How could a small protein grip a surface where oily side chains lay among carboxylates, without burying a charge that would rather stay in water? That was the problem posed by this site on a DUF4878 domain-containing protein from Pasteurellaceae.

The target sequence was: MKKITTLFSIMLSAFLLSGCLDADLPKCGDKEAKTTLSDIINDVFKGDSIKFIEAKNFKEKGFNKDKEIRVCTADVMLSNGEEEEITYNIYWDNKKKSMFMVEILE

The starting design, a 92-residue minibinder, was: QSQIEIVARALGIPPERLRSFLEYLRQLARAERRRGGDDRDRAYRRFRARRNAAVRAVMRSPRFRRAARRNPRLRRQFMFLILRVFRRERRQ

Computed backbone of the complex, before any changes:
């Protein structure tokens, strides 16, 4: 009885701290997500005279807790001064190995 | 107006043809991920190589080069469409 109640309280406290689990999946503007996004953009623009400069104005459009998918937008700034809004998601590819995916959407 | 329609119009092709090319790249990404198993970096490198070859073939075409001379933004607009085709794995 007491052991079961204690475990339930611990699990309830962990549930109330679900923000800590969300904090493990990168936020839209976290360094890990930004570096991954930068790598994708630089790879596509490789060999072009216009370069990726930065992403800014990160906004979370939604978070699915059950699937642990974060949907984001950001403004991509290019070396010619042009900006374009992109939509991307962040989700675990292998959570046990802390491997996440950044996927740019239409 | 979608970006696909804008780019397809600049190229003088039906939007459905451009959509089919983008879907081919998406299927290529899925196929390389399946072949790679747990070696996600190798799967990504193989996909990248095959995508780049397909993209270069399009960009070398006379149609694309003529359109790009008339529309300086076409290359950038096309590259943003390509950008929306793939994903990148990141280990923390």
């Amino acid at each position: 009885m007491k052991k079961i109640t204690t475990l339930f309280s611990i699990m309830l406290s962990a549930f109330l701290l679900s923000g800590c689990l969300d904090a493990d999946l990168p936020k839209c503007g976290d360094k890990e997500a930004k570096t991954t996004l930068s790598d994708i953009i630089n790879d596509v623009f490789k060999g072009d005279s216009i370069k990726f400069i930065e992403a800014k104005n990160f906004k979370e459009k939604g978070f699915n807790k059950d699937k642990e998918i974060r949907v984001c937008t950001a403004d991509v700034m290019l070396s010619n001064g042009e900006e374009e809004e992109i939509t991307y998601n962040i989700y675990w590819d292998n959570k046990k190995k802390s491997m996440f995916m950044v996927e740019i959407l239409e | 107006q979608s970006q696909i329609e804008i780019v397809a119009r600049a190229l003088g092709i039906p939007p459905e043809r451009l959509r089919s090319f983008l879907e081919y790249l998406r299927q290529l990404a899925r196929a390389e991920r399946r072949r790679g198993g747990d070696d996600r970096d190798r799967a990504y490198r193989r996909f990248r190589a095959r995508r780049n070859a397909a993209v270069r073939a399009v960009m070398r075409s006379p149609r694309f080069r003529r359109a790009a001379r008339r529309n300086p933004r076409l290359r950038r607009q096309f590259m943003f469409l390509i950008l929306r085709v793939f994903r990148r794995e990141r280990r923390q």

Every structure here was computed, as was every verdict of stronger, weaker or unchanged binding; nothing was measured.

In the starting model, the binder's fifth helix laid M79, F80, I82 and L83 against the target's nonpolar side chains, while binder arginines paired with the surrounding acids. Each round made substitutions in the parent, meaning the best design so far.

Round one made L83→E in that helix, and it underperformed the parent in silico. The leucine had nestled among target I40, I41, V44 and I104; with glutamate, the binder could not be placed reliably. The likely reason was the cost of taking a carboxylate out of water and surrounding it with hydrocarbon.

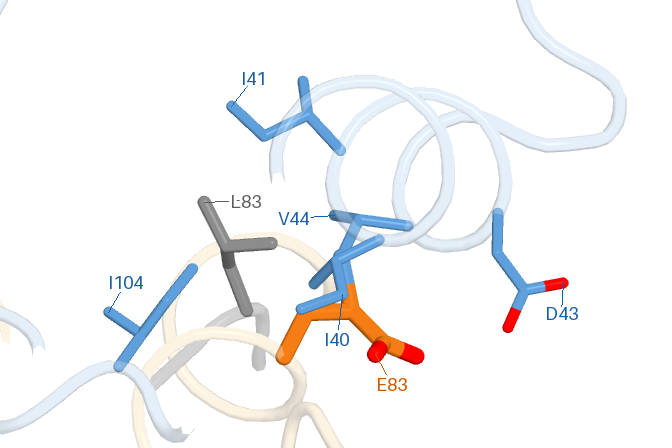
Binder L83→E is shown near target I40, I41, V44 and I104, with the old side chain gray, the new one orange and target residues blue. In every panel, a dashed line is a polar contact in that particular model; a bond that most other predictions lack is treated as absent in the text.

Round two combined Q3→L, R48→L, N52→R and M79→L. The set was expected to help, and it became the parent. In the binder's third helix, L48 still touched target D43 but gave up the salt bridge, and R52 came near a like charge, target K46. Binder L79 kept methionine's contacts with target V44 and F45 and added D48, while position 3 made no lasting contact either way. A better fit at 79 was plausible, but no substitution could be credited alone.

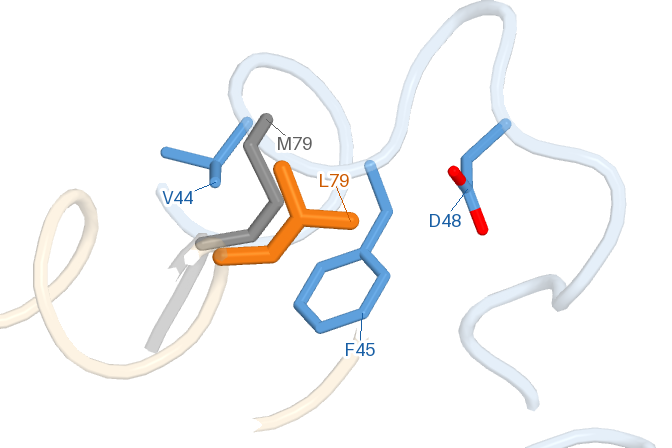
Binder M79→L is shown beside target V44, F45 and D48.

Round three, F80→N, was expected to hurt badly. The phenyl ring had spanned target F45, V76, L78, E84 and I86, and the variant had no dependable binding geometry. A small polar amide presumably made a poor partner for this largely nonpolar patch.

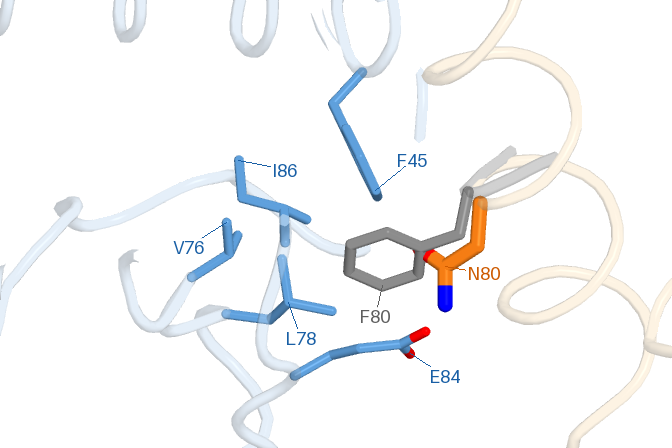
Binder F80→N, laid onto the parent's pose, is shown with target F45, V76, L78, E84 and I86.

Round four brought R40→K, R52→H, L83→A and R88→V, which together underperformed in silico. Of leucine's former partners, binder A83 reached only target V44. Binder K40 lost the salt bridge to target D93, H52 grazed target K46, and V88 kept a backbone hydrogen bond to target V102. The lost packing and the lost ion pair were both reasonable suspects.

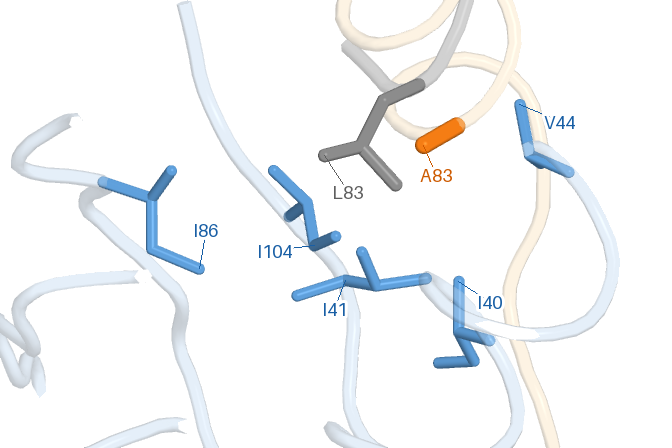
Binder L83→A is shown among target I40, I41, V44 and I104.

Round five tried R87→K in the binder's C-terminal strand. Predicted binding held level, and the parent stayed. Lysine preserved the positive charge and the contact with target E103, and also touched M101. Elsewhere, binder R88 gained a salt bridge to target D43, with no evident net benefit.

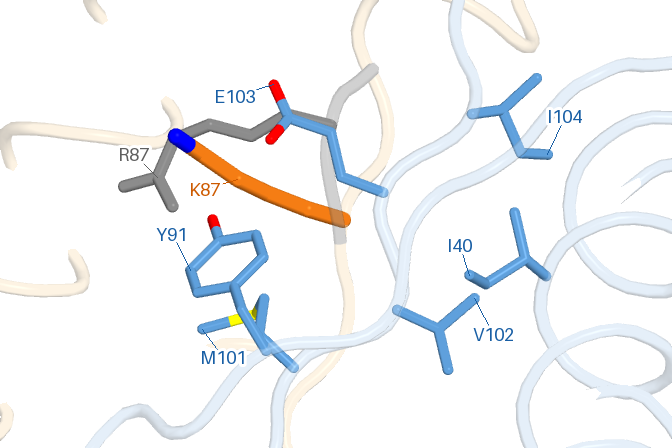
Binder R87→K is shown near target M101, V102 and E103.

In round six, R91→K was expected neither to help nor to hurt, and it was not kept. Near the strand's end, the side chain exchanged contact with target F100 for M99, which suggested some freedom in how this position rested on the target.

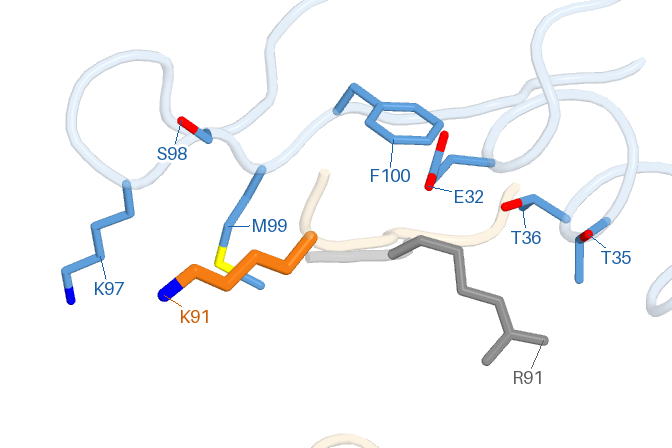
Binder R91→K is shown near target S98, M99 and F100.

Round seven made R88→L, which roughly matched the parent in silico without replacing it. The side chain shifted from target M101 to T36 and I40, while the main chain stayed hydrogen-bonded to target V102. That bond between strands may have mattered more than the side chain's charge.

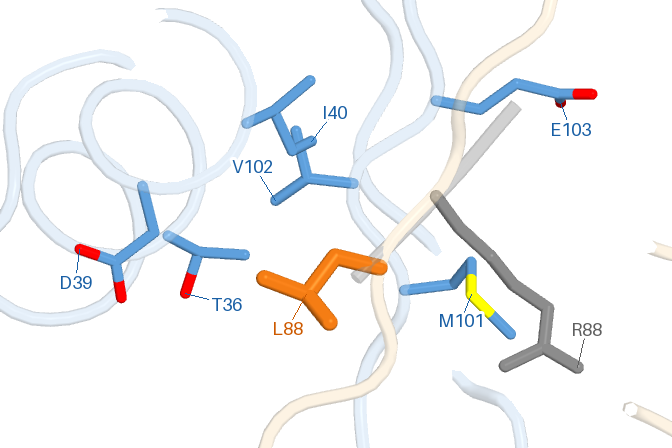
Binder R88→L is shown with target T36, I40, M101 and V102.

Round eight introduced L79→Y, a substitution expected to hurt. Tyrosine retained the contacts with target V44, F45 and D48 and even added a hydrogen bond to D48, but neighboring binder F80 lost touch with target L78. Perhaps the larger ring disturbed the helix's seating, though the contacts alone did not settle it.

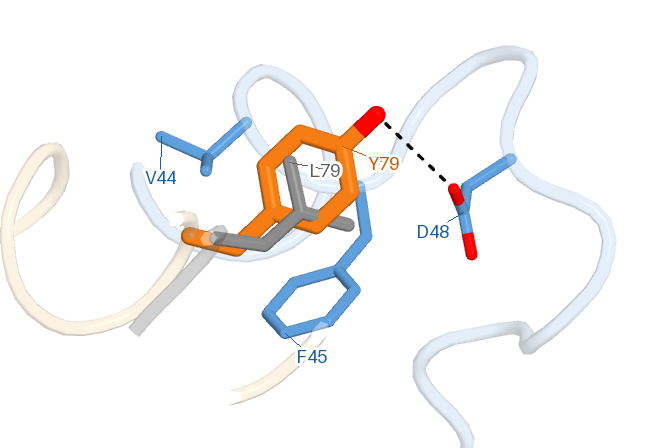
Binder L79→Y is shown against target V44, F45 and D48.

With E89→P, round nine outperformed the parent in silico and was carried forward. The glutamate, in the binder's strand, had touched target T36 and sat close to another acid, target D39. Proline rested on target M101 instead, and binder R40 gained contact with target M99. Relief of charge repulsion was a likely contributor, and proline may also have steadied the backbone.

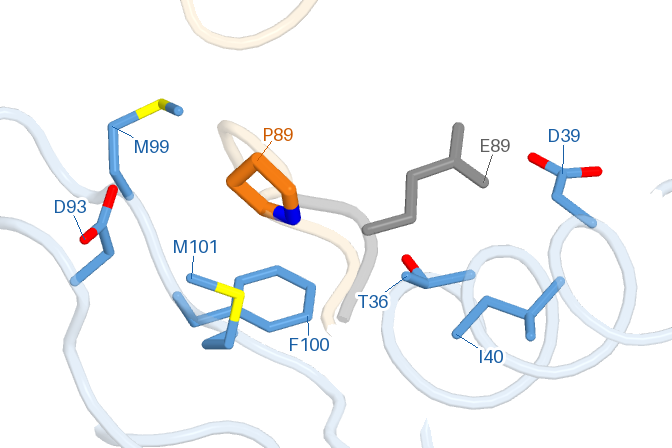
Binder E89→P is shown near target T36, D39, M99 and M101.

Round ten combined R73→Y, R75→Q, R84→F and R88→Y, and underperformed severely in silico. Binder Y73 only brushed target E82, as arginine had, and F84 added contact with target I104. Binder Q75, however, reduced a salt bridge with target D48 to a hydrogen bond, and the backbone bonds from binder 88 to target V102 and binder 86 to target I104 disappeared. Disrupted strand pairing was a plausible cause, though no single substitution could be blamed.

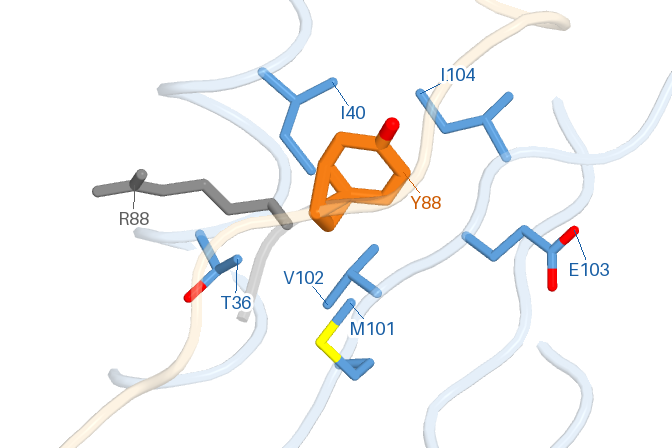
Binder R88→Y is shown with target T36, I40, V102 and I104.

Round eleven made R73→Y, R75→W, F80→I and F86→H, a set expected to hurt greatly. No trustworthy pose emerged. In the parent, binder R75 had paired with target D48, F80 had covered the patch around target F45, and F86, in the loop before the strand, had leaned on target I40 and V44. Altering these supports together may have been too much.

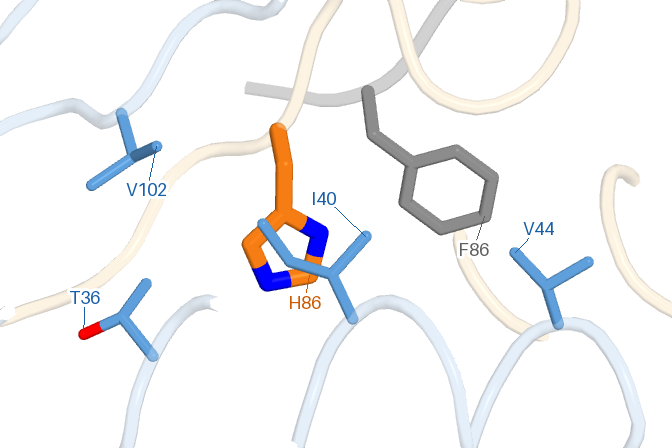
Binder F86→H is shown near target T36, I40, V44 and V102.

In round twelve, R84→K underperformed in silico. Arginine, late in the fifth helix, had lain against target L105 and E106, whereas lysine touched only I104. Since the charge was unchanged, the difference probably lay in reach or shape.

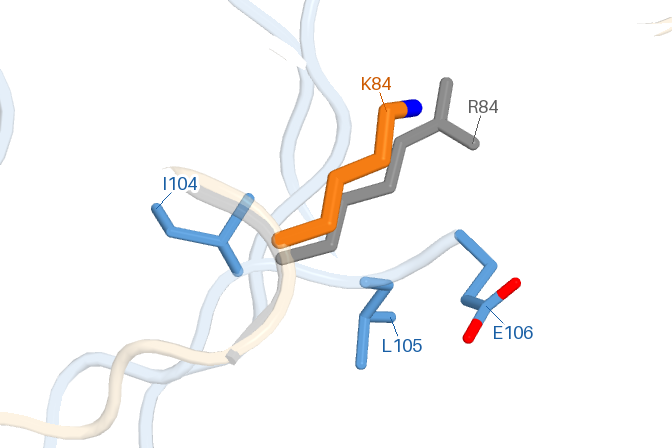
Binder R84→K is shown beside target I104, L105 and E106.

Round thirteen made F86→M, which outperformed the parent by a wide margin in silico and took its place. Methionine kept the same contacts with target I40 and V44 and the same backbone hydrogen bond to I104, so the contacts did not explain the gain. Possibly a flexible chain fitted this junction between helix and strand more comfortably than a rigid ring.

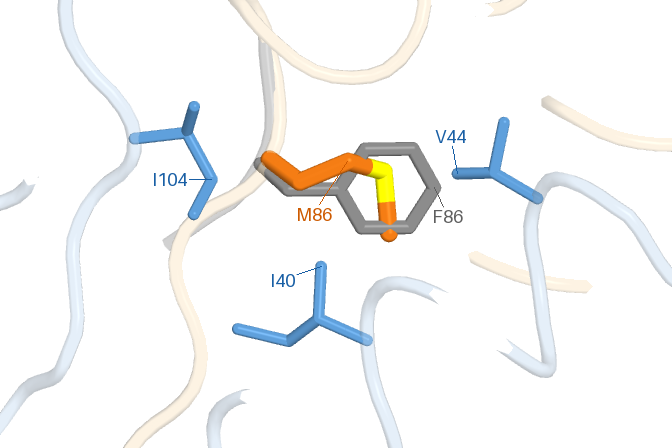
Binder F86→M is shown against target I40, V44 and I104.

Round fourteen joined R51→K, R75→K, F80→L and R87→D, and the combination was expected to hurt. Binder K75 preserved the salt bridge to target D48, but K51 only skimmed target D43 and V44, and L80 lost target V76, L78 and I86. Binder D87 put a negative charge beside target E103, and salt bridges to target D93 and E106 vanished elsewhere. Either electrostatics or thinner packing could have contributed.

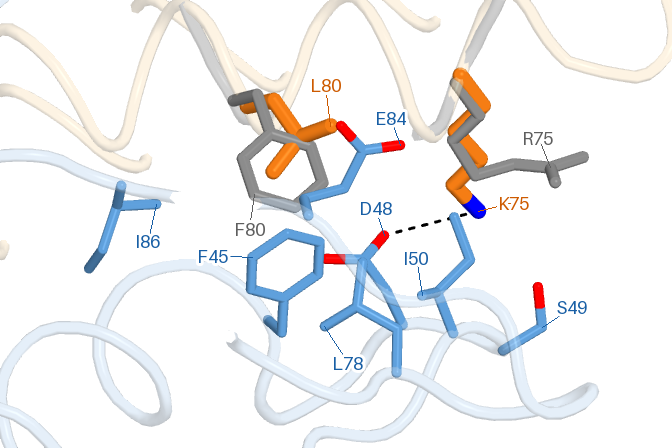
Binder F80→L and R75→K are shown with target F45, D48, L78, E84 and I86.

Round fifteen, R84→M, left predicted binding about where it was, and the parent stood. Methionine gave up the salt bridge to target E106 but still lay against that residue. Set beside the lysine result in an earlier parent, this suggested that reaching E106 mattered more than carrying a charge.

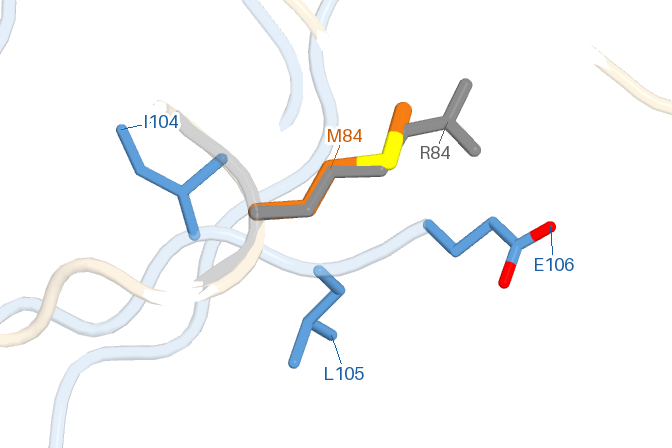
Binder R84→M is shown beside target I104, L105 and E106.

Round sixteen made F80→L alone; it ran about even with the parent in silico and was not adopted. Leucine retained only the contact with target E84, so the contacts did not account for this tolerance. Evidently the ring was dispensable in this parent, and the setback in round fourteen probably involved the other substitutions or their combination with this one.

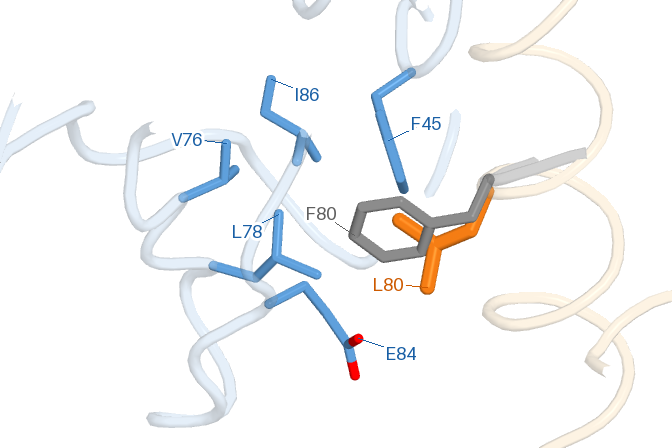
Binder F80→L is shown with target F45, V76, L78, E84 and I86.

Round seventeen brought S20→A, L48→R, L79→M and P89→R, and the variant greatly underperformed in silico. Binder position 20 had no stable target contact before or after, R48 lost target D43, and M79 lost target D48. Binder R89 formed a salt bridge with target D93, but binder R33 lost its own bridge to that acid, and binder I82 left target V44. New ion pairs apparently failed to offset the losses, although the individual effects could not be separated.

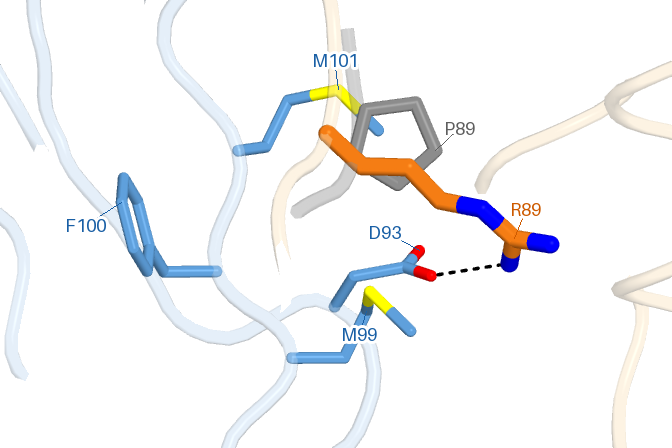
Binder P89→R is shown near target D93, M99, F100 and M101.

In round eighteen, R88→H made little difference to predicted binding and was set aside. Histidine lost the salt bridge to target D43 but kept the contacts with T36 and I40 and the backbone bond to V102. As with leucine, the strand pairing survived, which probably explained the tolerance.

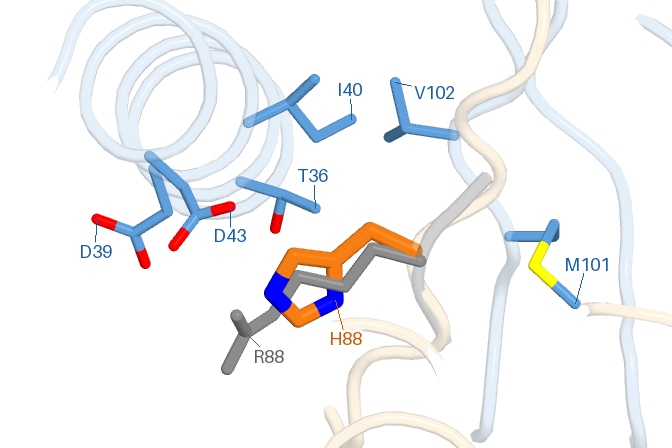
Binder R88→H is shown with target T36, I40, D43 and V102.

The best design overall came from round thirteen. It carried Q3→L, R48→L, N52→R, M79→L, F86→M and E89→P, and it far outperformed the start in silico, with a confidently modelled interface.

Its sequence was: QSLIEIVARALGIPPERLRSFLEYLRQLARAERRRGGDDRDRAYRRFLARRRAAVRAVMRSPRFRRAARRNPRLRRQFLFLILRVMRRPRRQ

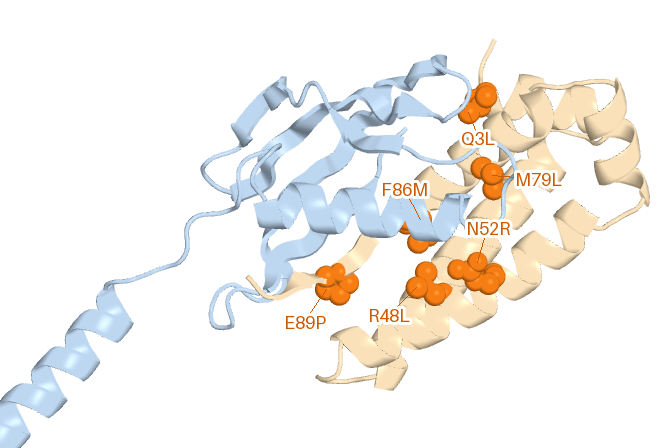
The whole final complex is shown with the target pale blue, the binder pale orange and the side chains that differ from the start as orange spheres.

So what did this target want from a binder? The predictions favored a nonpolar center: leucine at binder 83 against target I40, I41, V44 and I104, methionine at 86 over target I40 and V44, leucine at 79 beside target V44 and F45, and phenylalanine or leucine at 80. They also favored an extended tail, with binder 86, 88, 90 and 92 bonded through the backbone to target I104, V102, F100 and S98. Along that tail, proline suited 89, position 88 accepted arginine, leucine or histidine, and 87 and 91 took arginine or lysine.

Around the rim, the favored model set binder R33 and R40 against target D93, R73 and R76 against target E82, and R75 against target D48, though none was tested alone. At binder 84, either arginine or methionine reached target E106. The predictions argued against glutamate at binder 83, asparagine at 80, tyrosine at 79 and lysine at 84 and, more tentatively, against acids facing target D39 or E103 and any change that unpaired the strand.